Fitting a minibinder to a Pseudomonas CdiI immunity protein domain

The surface at issue here is built mostly from helices and the loops between them, and it mixes aromatic and aliphatic side chains with polar and charged ones. It belongs to a CdiI immunity protein domain-containing protein from Pseudomonas, the target for a 66-residue minibinder. Every structure and every effect on binding described here comes from computational prediction, and none is measured.

Target sequence: MFPKLKFPSMRDELIGYLRGLSDINYQYRAWVQREASDTFYDELDYAIHFLFDDTGLATDARSWIGLVLLGEAEAQSVEDVVRSINELFLLHGVELEDAEYLATPEWMRIVESSKEALAVFLR

Starting binder: MKYSLPSPFEGYYKVVRKQLIYAGQDIINHLEDPESQDDLEELRELMNFFEELLIDFIKLWRKRNQ

This is the structural model for those sequences.
């Protein structure tokens, strides 16, 4: 029995971003090839704004335990994803196109950390 | 650049706004879910939480627009 979180739908959205960040084939289809539909559009920028601006998870993930996160393991996994994103931006800046970010060697660190986070969230 | 961090106040304002939006979505989800829609105690708890967030948001909105 899971404890009741204060923002269950925000958690659902976080999980959705972790799925997208963990799926390199999805990223190429959605962000590079622009396989959009009338009802769906995505880009890397949406995940970045969610983590860094809309929630502040990138600043203090642990403060979201009980609200969006179930505990320390999830908070640590989100911090690991954020750290890999920050390392990418430190090396390449924030002005590249999505396809250019995906071509960097550091991008796989984000994919890998996101897969680890998703596994923690889905256990 | 294209992405910049907001000021501490603007950051907090955006976070509280987002919390309010998701609390509203949680009310909608409760009412739309056949398994939960008749649980009036849970609905009341969701509405009370939304109201708490709304009070905080109104204070921040007034300060931001002064």
């Amino acid at each position: 029995m899971f404890p009741k979180l204060k923002f269950p739908s925000m958690r659902d959205e976080l999980i959705g971003y972790l799925r997208g960040l963990s799926d390199i084939n999805y990223q190429y289809r959605a962000w590079v090839q622009r396989e959009a539909s009338d009802t769906f559009y995505d880009e890397l920028d949406y995940a970045i704004h969610f983590l860094f601006d809309d929630t502040g998870l990138a600043t203090d993930a642990r403060s979201w335990i009980g609200l969006v996160l179930l505990g320390e393991a999830e908070a640590q996994s989100v911090e690991d994803v954020v750290r890999s994103i920050n390392e990418l931006f430190l090396l390449h800046g924030v002005e590249l196109e999505d396809a250019e970010y995906l071509a960097t060697p550091e991008w796989m660190r984000i994919v890998e950390s996101s897969k680890e986070a998703l596994a923690v969230f889905l256990r | 650049m294209k992405y910049s961090l907001p000021s501490p106040f603007e950051g907090y304002y955006k976070v509280v706004r987002k919390q309010l939006i998701y609390a509203g979505q949680d009310i909608i989800n409760h009412l739309e879910d056949p398994e939960s829609q008749d649980d009036l105690e849970e609905l009341r708890e969701l509405m009370n939480f939304f109201e708490e967030l709304l009070i905080d948001f109104i204070k921040l909105w007034r300060k931001r627009n002064q």

Each candidate adds mutations to the template, meaning the best design so far. The first template is the starting binder, which has no reliable predicted position on the target.

What happens with p.Tyr22Asp/p.Ala23Val/p.Asp26Tyr, all in the binder's first helix?

Result: The candidate is disfavored by the calculation. An aromatic ring and an acid trade places, and alanine becomes valine, which is generally less suited to helices. Neither design docks convincingly, so contacts cannot explain the difference.

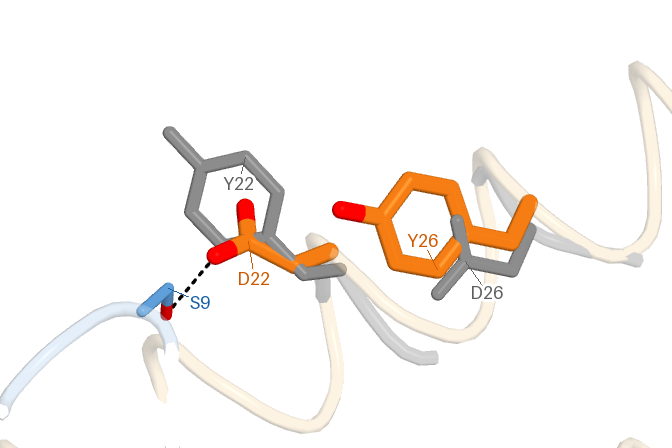
Binder p.Tyr22Asp/p.Asp26Tyr near target Ser9, with the old binder overlaid on the new pose, old side chains in gray, new ones in orange and target residues in blue. Only one of the repeated predictions is pictured each time, with dashes for its possible hydrogen bonds; the text follows the consensus of the predictions, so the two can differ.

How does p.Val15Asn/p.Phe49Ile fare, with one mutation in each of helices 1 and 2?

Result: This pair is expected to reduce affinity. Position 15 turns polar and position 49 loses its ring, but the binder's placement remains uncertain, so neither mutation can be singled out.

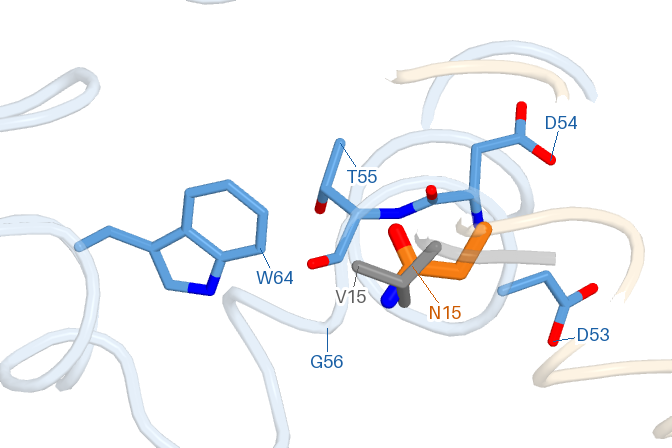
Binder p.Val15Asn with target Asp53, Asp54, Thr55, Gly56 and Trp64.

What about p.Gln19Glu/p.Phe49Leu, which puts an acid in helix 1 and a leucine in helix 2?

Result: The calculation strongly favors this candidate, and it becomes the template. The binder now takes up a well-defined position. Its Glu19 lies against target Phe7, Pro8 and Ser9, and forms hydrogen bonds with the Ser9 side chain and the backbone of Ser9 and Met10. Backbone NH groups at the start of a helix often lack partners, so a carboxylate plausibly suits this spot. Binder Leu49 makes no lasting contact. That points toward Glu19, although the two mutations are not tested separately.

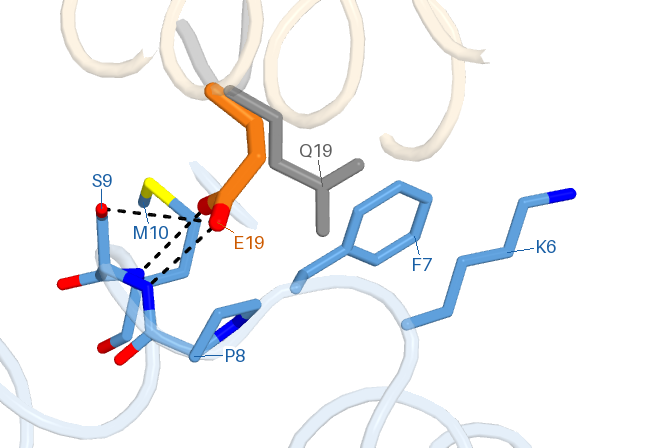
Binder p.Gln19Glu beside target Lys6 through Met10, with the old binder overlaid on the new pose.

Does it matter if p.Asp56Glu lengthens an acidic side chain in helix 2?

Result: Predicted affinity is essentially unchanged, and the template keeps Asp56. Either acid forms a salt bridge with target Lys6, whose flexible side chain can probably accommodate the extra methylene.

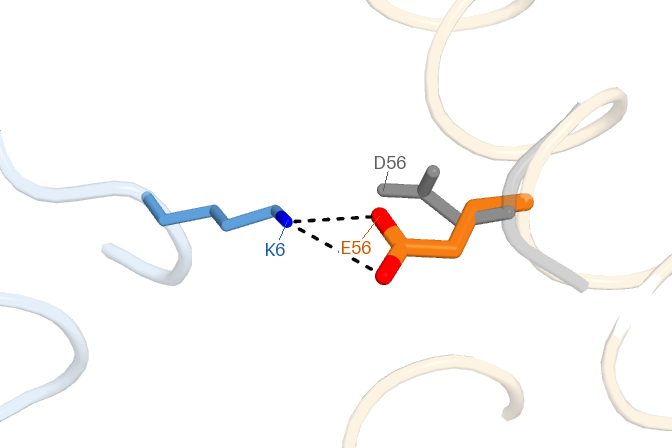
Binder p.Asp56Glu next to target Lys6.

What follows from p.Lys14Arg/p.Tyr22Lys, both on helix 1?

Result: A large reduction in affinity is expected. Binder Arg14 keeps the lysine's hydrogen bond to the backbone of target Asp53, and exchanges packing against Asp54 for a salt bridge with Asp53. Binder Tyr22 rests on target Ser9 and hydrogen-bonds to Glu13, whereas Lys22 finds no regular partner. Binder Glu19 also loses its packing and backbone hydrogen bond with target Ser9. These losses appear to outweigh new hydrogen bonds from binder Ser4 and Pro6 to target Asp53 and Thr59, respectively.

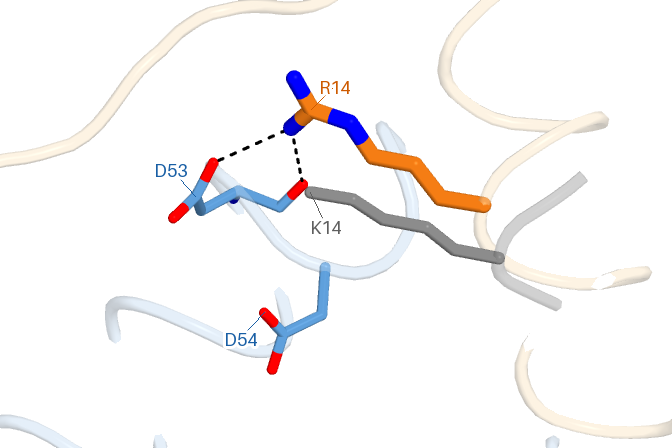
Binder p.Lys14Arg with target Asp53 and Asp54.

How does an aromatic ring do in helix 2, introduced by p.Asp56Tyr?

Result: It is heavily disfavored by the calculation. Tyrosine lacks the charge that pairs binder Asp56 with target Lys6, and the binder can no longer be placed reliably. Since glutamate is tolerated here, the negative charge probably matters, though the ring's bulk could also interfere.

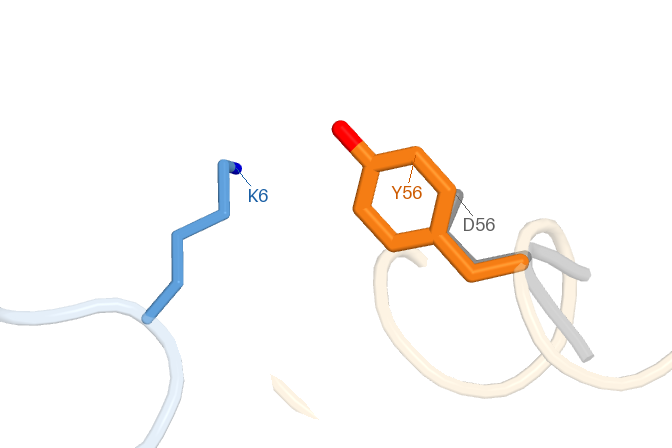
Binder p.Asp56Tyr and target Lys6.

What is the effect of p.Tyr3Glu/p.Ser4Pro/p.Glu19Lys, spanning the N-terminal loop and helix 1?

Result: Together they are expected to reduce affinity. Glu3 does not replace the packing of binder Tyr3 against target Ile48, Phe52 and Phe89, and Pro4, which has no backbone NH, loses the serine's backbone hydrogen bond to target Asp53. Binder Lys19 lies against target Phe7 and Trp64 without the glutamate's hydrogen bonds. The binder shifts, so that its Lys18 pairs with target Asp54 while its Met1 leaves target Leu44, Ile48 and Phe89. Any of the three mutations could contribute.

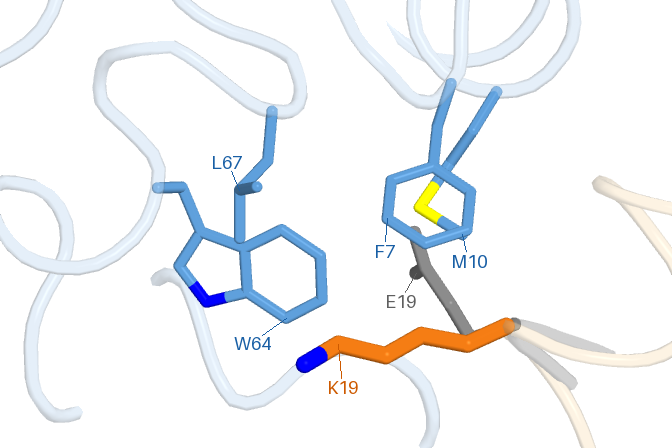
Binder p.Glu19Lys with target Phe7, Met10, Trp64 and Leu67, the old binder superimposed on the new pose.

Where does p.Ser36Thr/p.Leu49Phe/p.Phe57Tyr lead, with one mutation in the connecting loop and two in helix 2?

Result: This set is expected to enhance affinity greatly, and all three mutations enter the template. Binder position 49 regains its original phenylalanine, which reaches target Pro8 as leucine does not. Aromatic faces often pair well with proline rings, making this a plausible source of the gain. Binder positions 36 and 57 have no persistent target contact before or after, but indirect contributions cannot be excluded.

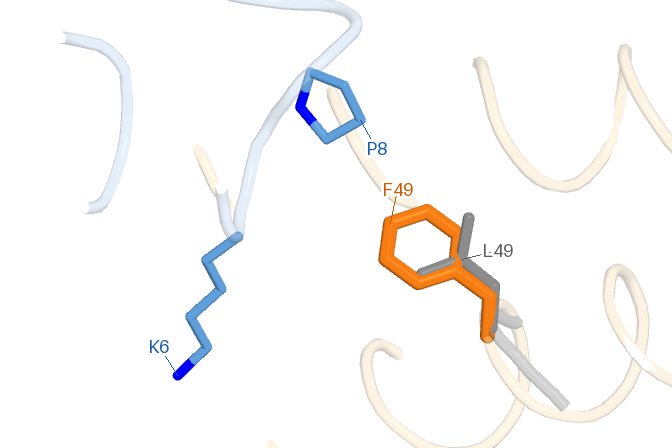
Binder p.Leu49Phe near target Lys6 and Pro8.

What does p.Asn48Asp do by adding a negative charge to helix 2?

Result: The calculation shows no real preference, so Asn48 stays. Neither the amide nor the acid engages the target consistently, which may be why the charge matters so little.

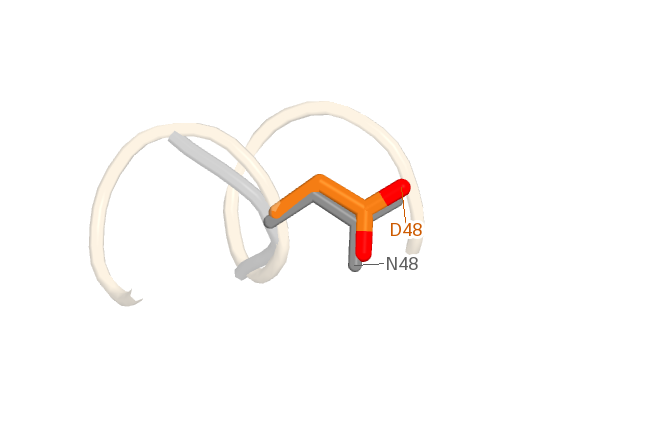
Binder p.Asn48Asp, with no target residue near enough to draw.

And p.Lys14Arg/p.Thr36Gly/p.Asp56Glu, spread over both helices and the loop between them?

Result: Expected affinity stays about level, and the template is unchanged. Like the lysine, binder Arg14 hydrogen-bonds to the backbone of target Asp53 and leans on Asp54. Binder position 36 remains outside the interface. Binder Glu56 only grazes target Lys6 this time, so a steady salt bridge there seems dispensable in this setting. The tolerance of Arg14 also suggests that p.Tyr22Lys is the costlier half of the earlier pair.

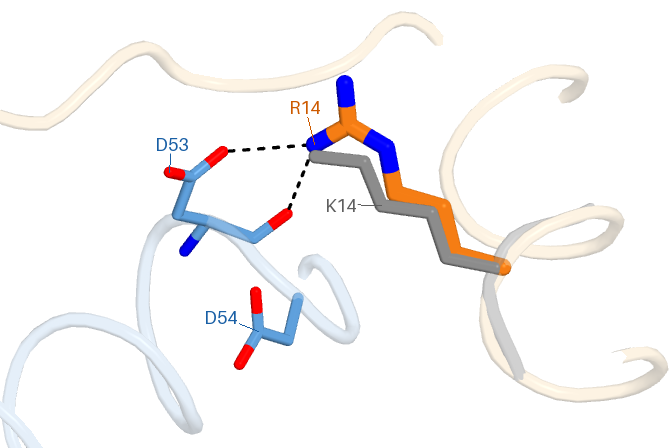
Binder p.Lys14Arg beside target Asp53 and Asp54.

How does the design respond to p.Glu19Pro in helix 1?

Result: The mutation is expected to reduce affinity sharply. Proline has no carboxylate to hydrogen-bond with target Ser9 and Met10, and it tends to disrupt helices. Either effect could explain why the predicted binding arrangement becomes uncertain.

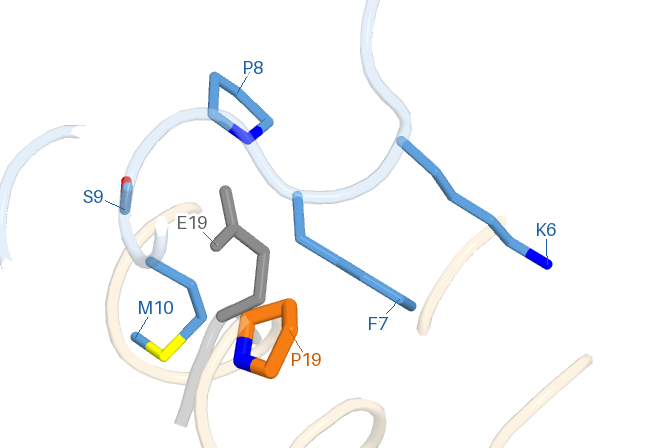
Binder p.Glu19Pro near target Lys6 through Met10, with the variant overlaid on the earlier design's pose.

What difference does one methyl group make, added to helix 1 by p.Gly11Ala?

Result: Alanine is favored by the calculation and joins the template. Binder Gly11 brushes target Asp54, Thr55 and Trp64, and Ala11 keeps those faint contacts while also brushing Gly56. So small a change in contacts hardly explains the gain. The methyl may fill a little space, and alanine's stronger preference for helices may steady this part of the binder.

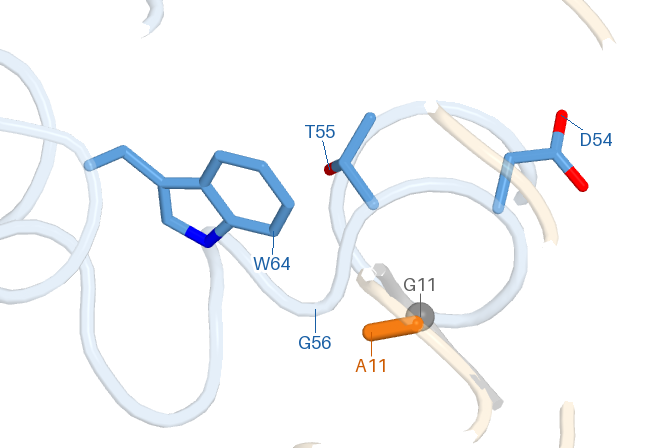
Binder p.Gly11Ala with target Asp54, Thr55, Gly56 and Trp64.

What if p.Ala11Leu/p.Glu19Asp enlarges one side chain of helix 1 and shortens another?

Result: The calculation strongly disfavors the pair, and no dependable docking remains. Leucine may be too large for the space beside target Thr55 and Trp64, or aspartate too short to reach target Ser9 and Met10. This candidate cannot distinguish the two explanations.

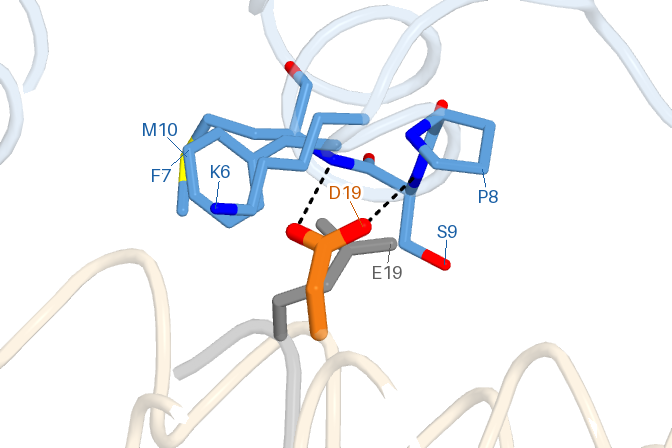
Binder p.Glu19Asp and target Lys6 through Met10.

How does an imidazole ring compare with the acid, in p.Glu19His?

Result: Predicted affinity is greatly reduced, and the binder loses its defined position. Histidine can form hydrogen bonds, but it is mostly neutral and differently shaped. As a lone mutation that is gentler on helices than proline, it supports the idea that the site at target Ser9 and Met10 prefers glutamate's charge and reach.

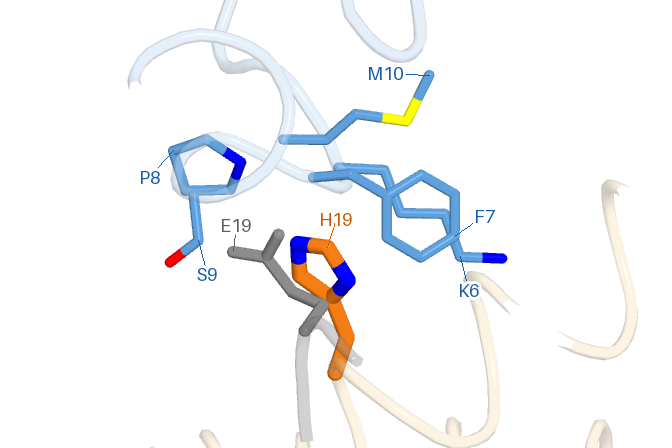
Binder p.Glu19His alongside target Lys6 through Met10.

What comes of replacing two lysines, in the N-terminal loop and helix 1, with p.Lys2Tyr/p.Lys18Ala?

Result: The calculation rates this about even with the template, which keeps both lysines. Binder Tyr2 retains the backbone hydrogen bond to target His49, adds packing against Val94 and Glu95, and hydrogen-bonds to Glu95. Binder Ala18 still touches target Met10 but gives up the salt bridge with Glu13. Elsewhere, binder Tyr22 settles against target Glu13, and binder Pro6 leaves target Gly56. The gains and losses may cancel, or each may be small.

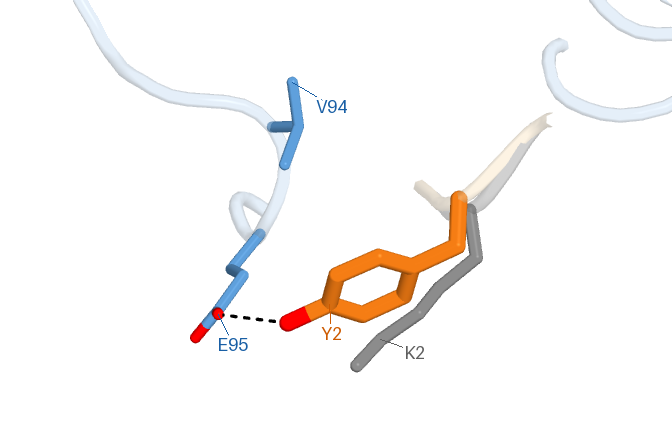
Binder p.Lys2Tyr with target Val94 and Glu95.

How does p.Tyr3Arg/p.Val16Ser turn out, making the N-terminal loop and helix 1 more polar?

Result: It is strongly disfavored by the calculation. Binder Arg3 abandons the tyrosine's contacts with target Ile48, Phe52 and Phe89 and only skims Val94, while binder Ser16 loses the valine's contact with target Phe7. The binder moves, and its Met1 and Lys2 lose hydrogen bonds to target Val94 and His49. New contacts from binder Lys18 and Glu19 to target Asp54 and Trp64 apparently cannot offset the loss of nonpolar packing at two sites.

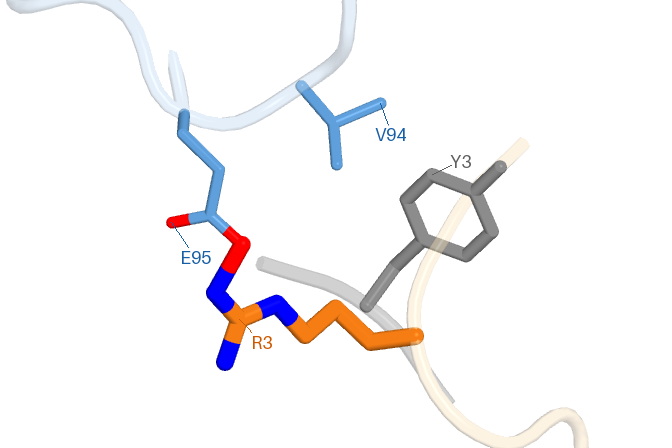
Binder p.Tyr3Arg near target Val94 and Glu95, with the old binder overlaid on the new pose.

What happens when p.Tyr3Lys/p.Pro6Ile alters only the N-terminal loop?

Result: These mutations are expected to reduce affinity. Of the tyrosine's partners, binder Lys3 keeps only target Phe52. Binder Ile6 stays against target Asp53 but loses Gly56. Although binder Ala11 now presses on target Thr55, binder Met1 parts from target Ile48 and Val94, and binder Lys2 loses its hydrogen bond to target His49. The ring at position 3 and the rigid proline may both help seat this loop.

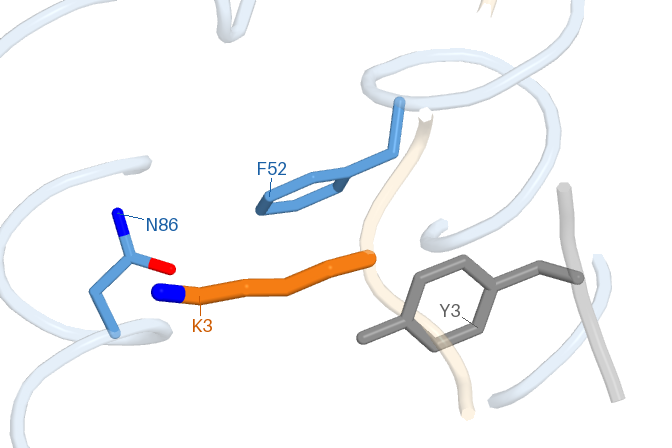
Binder p.Tyr3Lys with target Phe52 and Asn86, the old binder superimposed on the new pose.

The best design overall is the template that carries p.Gly11Ala/p.Gln19Glu/p.Ser36Thr/p.Phe57Tyr relative to the start, with position 49 back at phenylalanine. Its interface is confidently predicted, and the calculation favors it over the starting binder by a wide margin.

Final binder: MKYSLPSPFEAYYKVVRKELIYAGQDIINHLEDPETQDDLEELRELMNFFEELLIDYIKLWRKRNQ

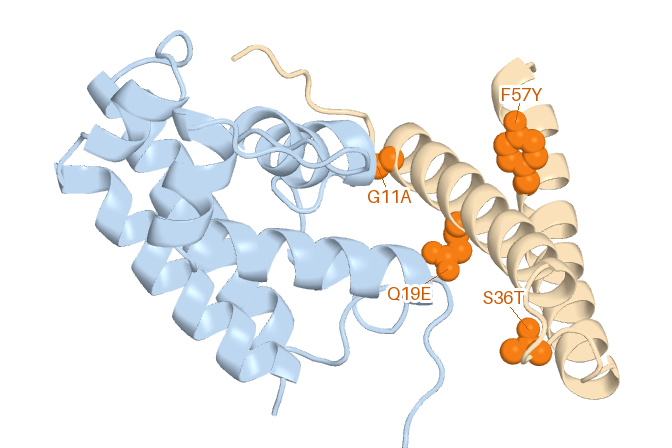
The final complex, with the target in pale blue, the binder in pale orange and side chains that differ from the start as orange spheres.

Against this target, the predictions most clearly favor glutamate at binder position 19, hydrogen-bonded to target Ser9 and Met10. Around it, binder Tyr12, Val15, Val16 and Leu53 cover target Phe7, and binder Phe49 rests on target Pro8, suggesting a need for aromatic and nonpolar side chains there. Binder Tyr22 and Lys18 engage target Glu13, though the lysine seems replaceable. Alanine is preferred to glycine at binder position 11, and either acid serves at position 56, opposite target Lys6.

The predictions also favor a second anchor in the binder's N-terminal loop, where Met1 and Tyr3 cover the nonpolar patch around target Ile48 and Phe89, supported by backbone hydrogen bonds. They argue against proline or histidine at binder position 19 and tyrosine at 56. Less directly, because the evidence comes from combined mutations, they also discourage lysine or aspartate at 19, a charge at 3 or 22, a bulky residue at 11 and polar replacements for the valines at 15 and 16.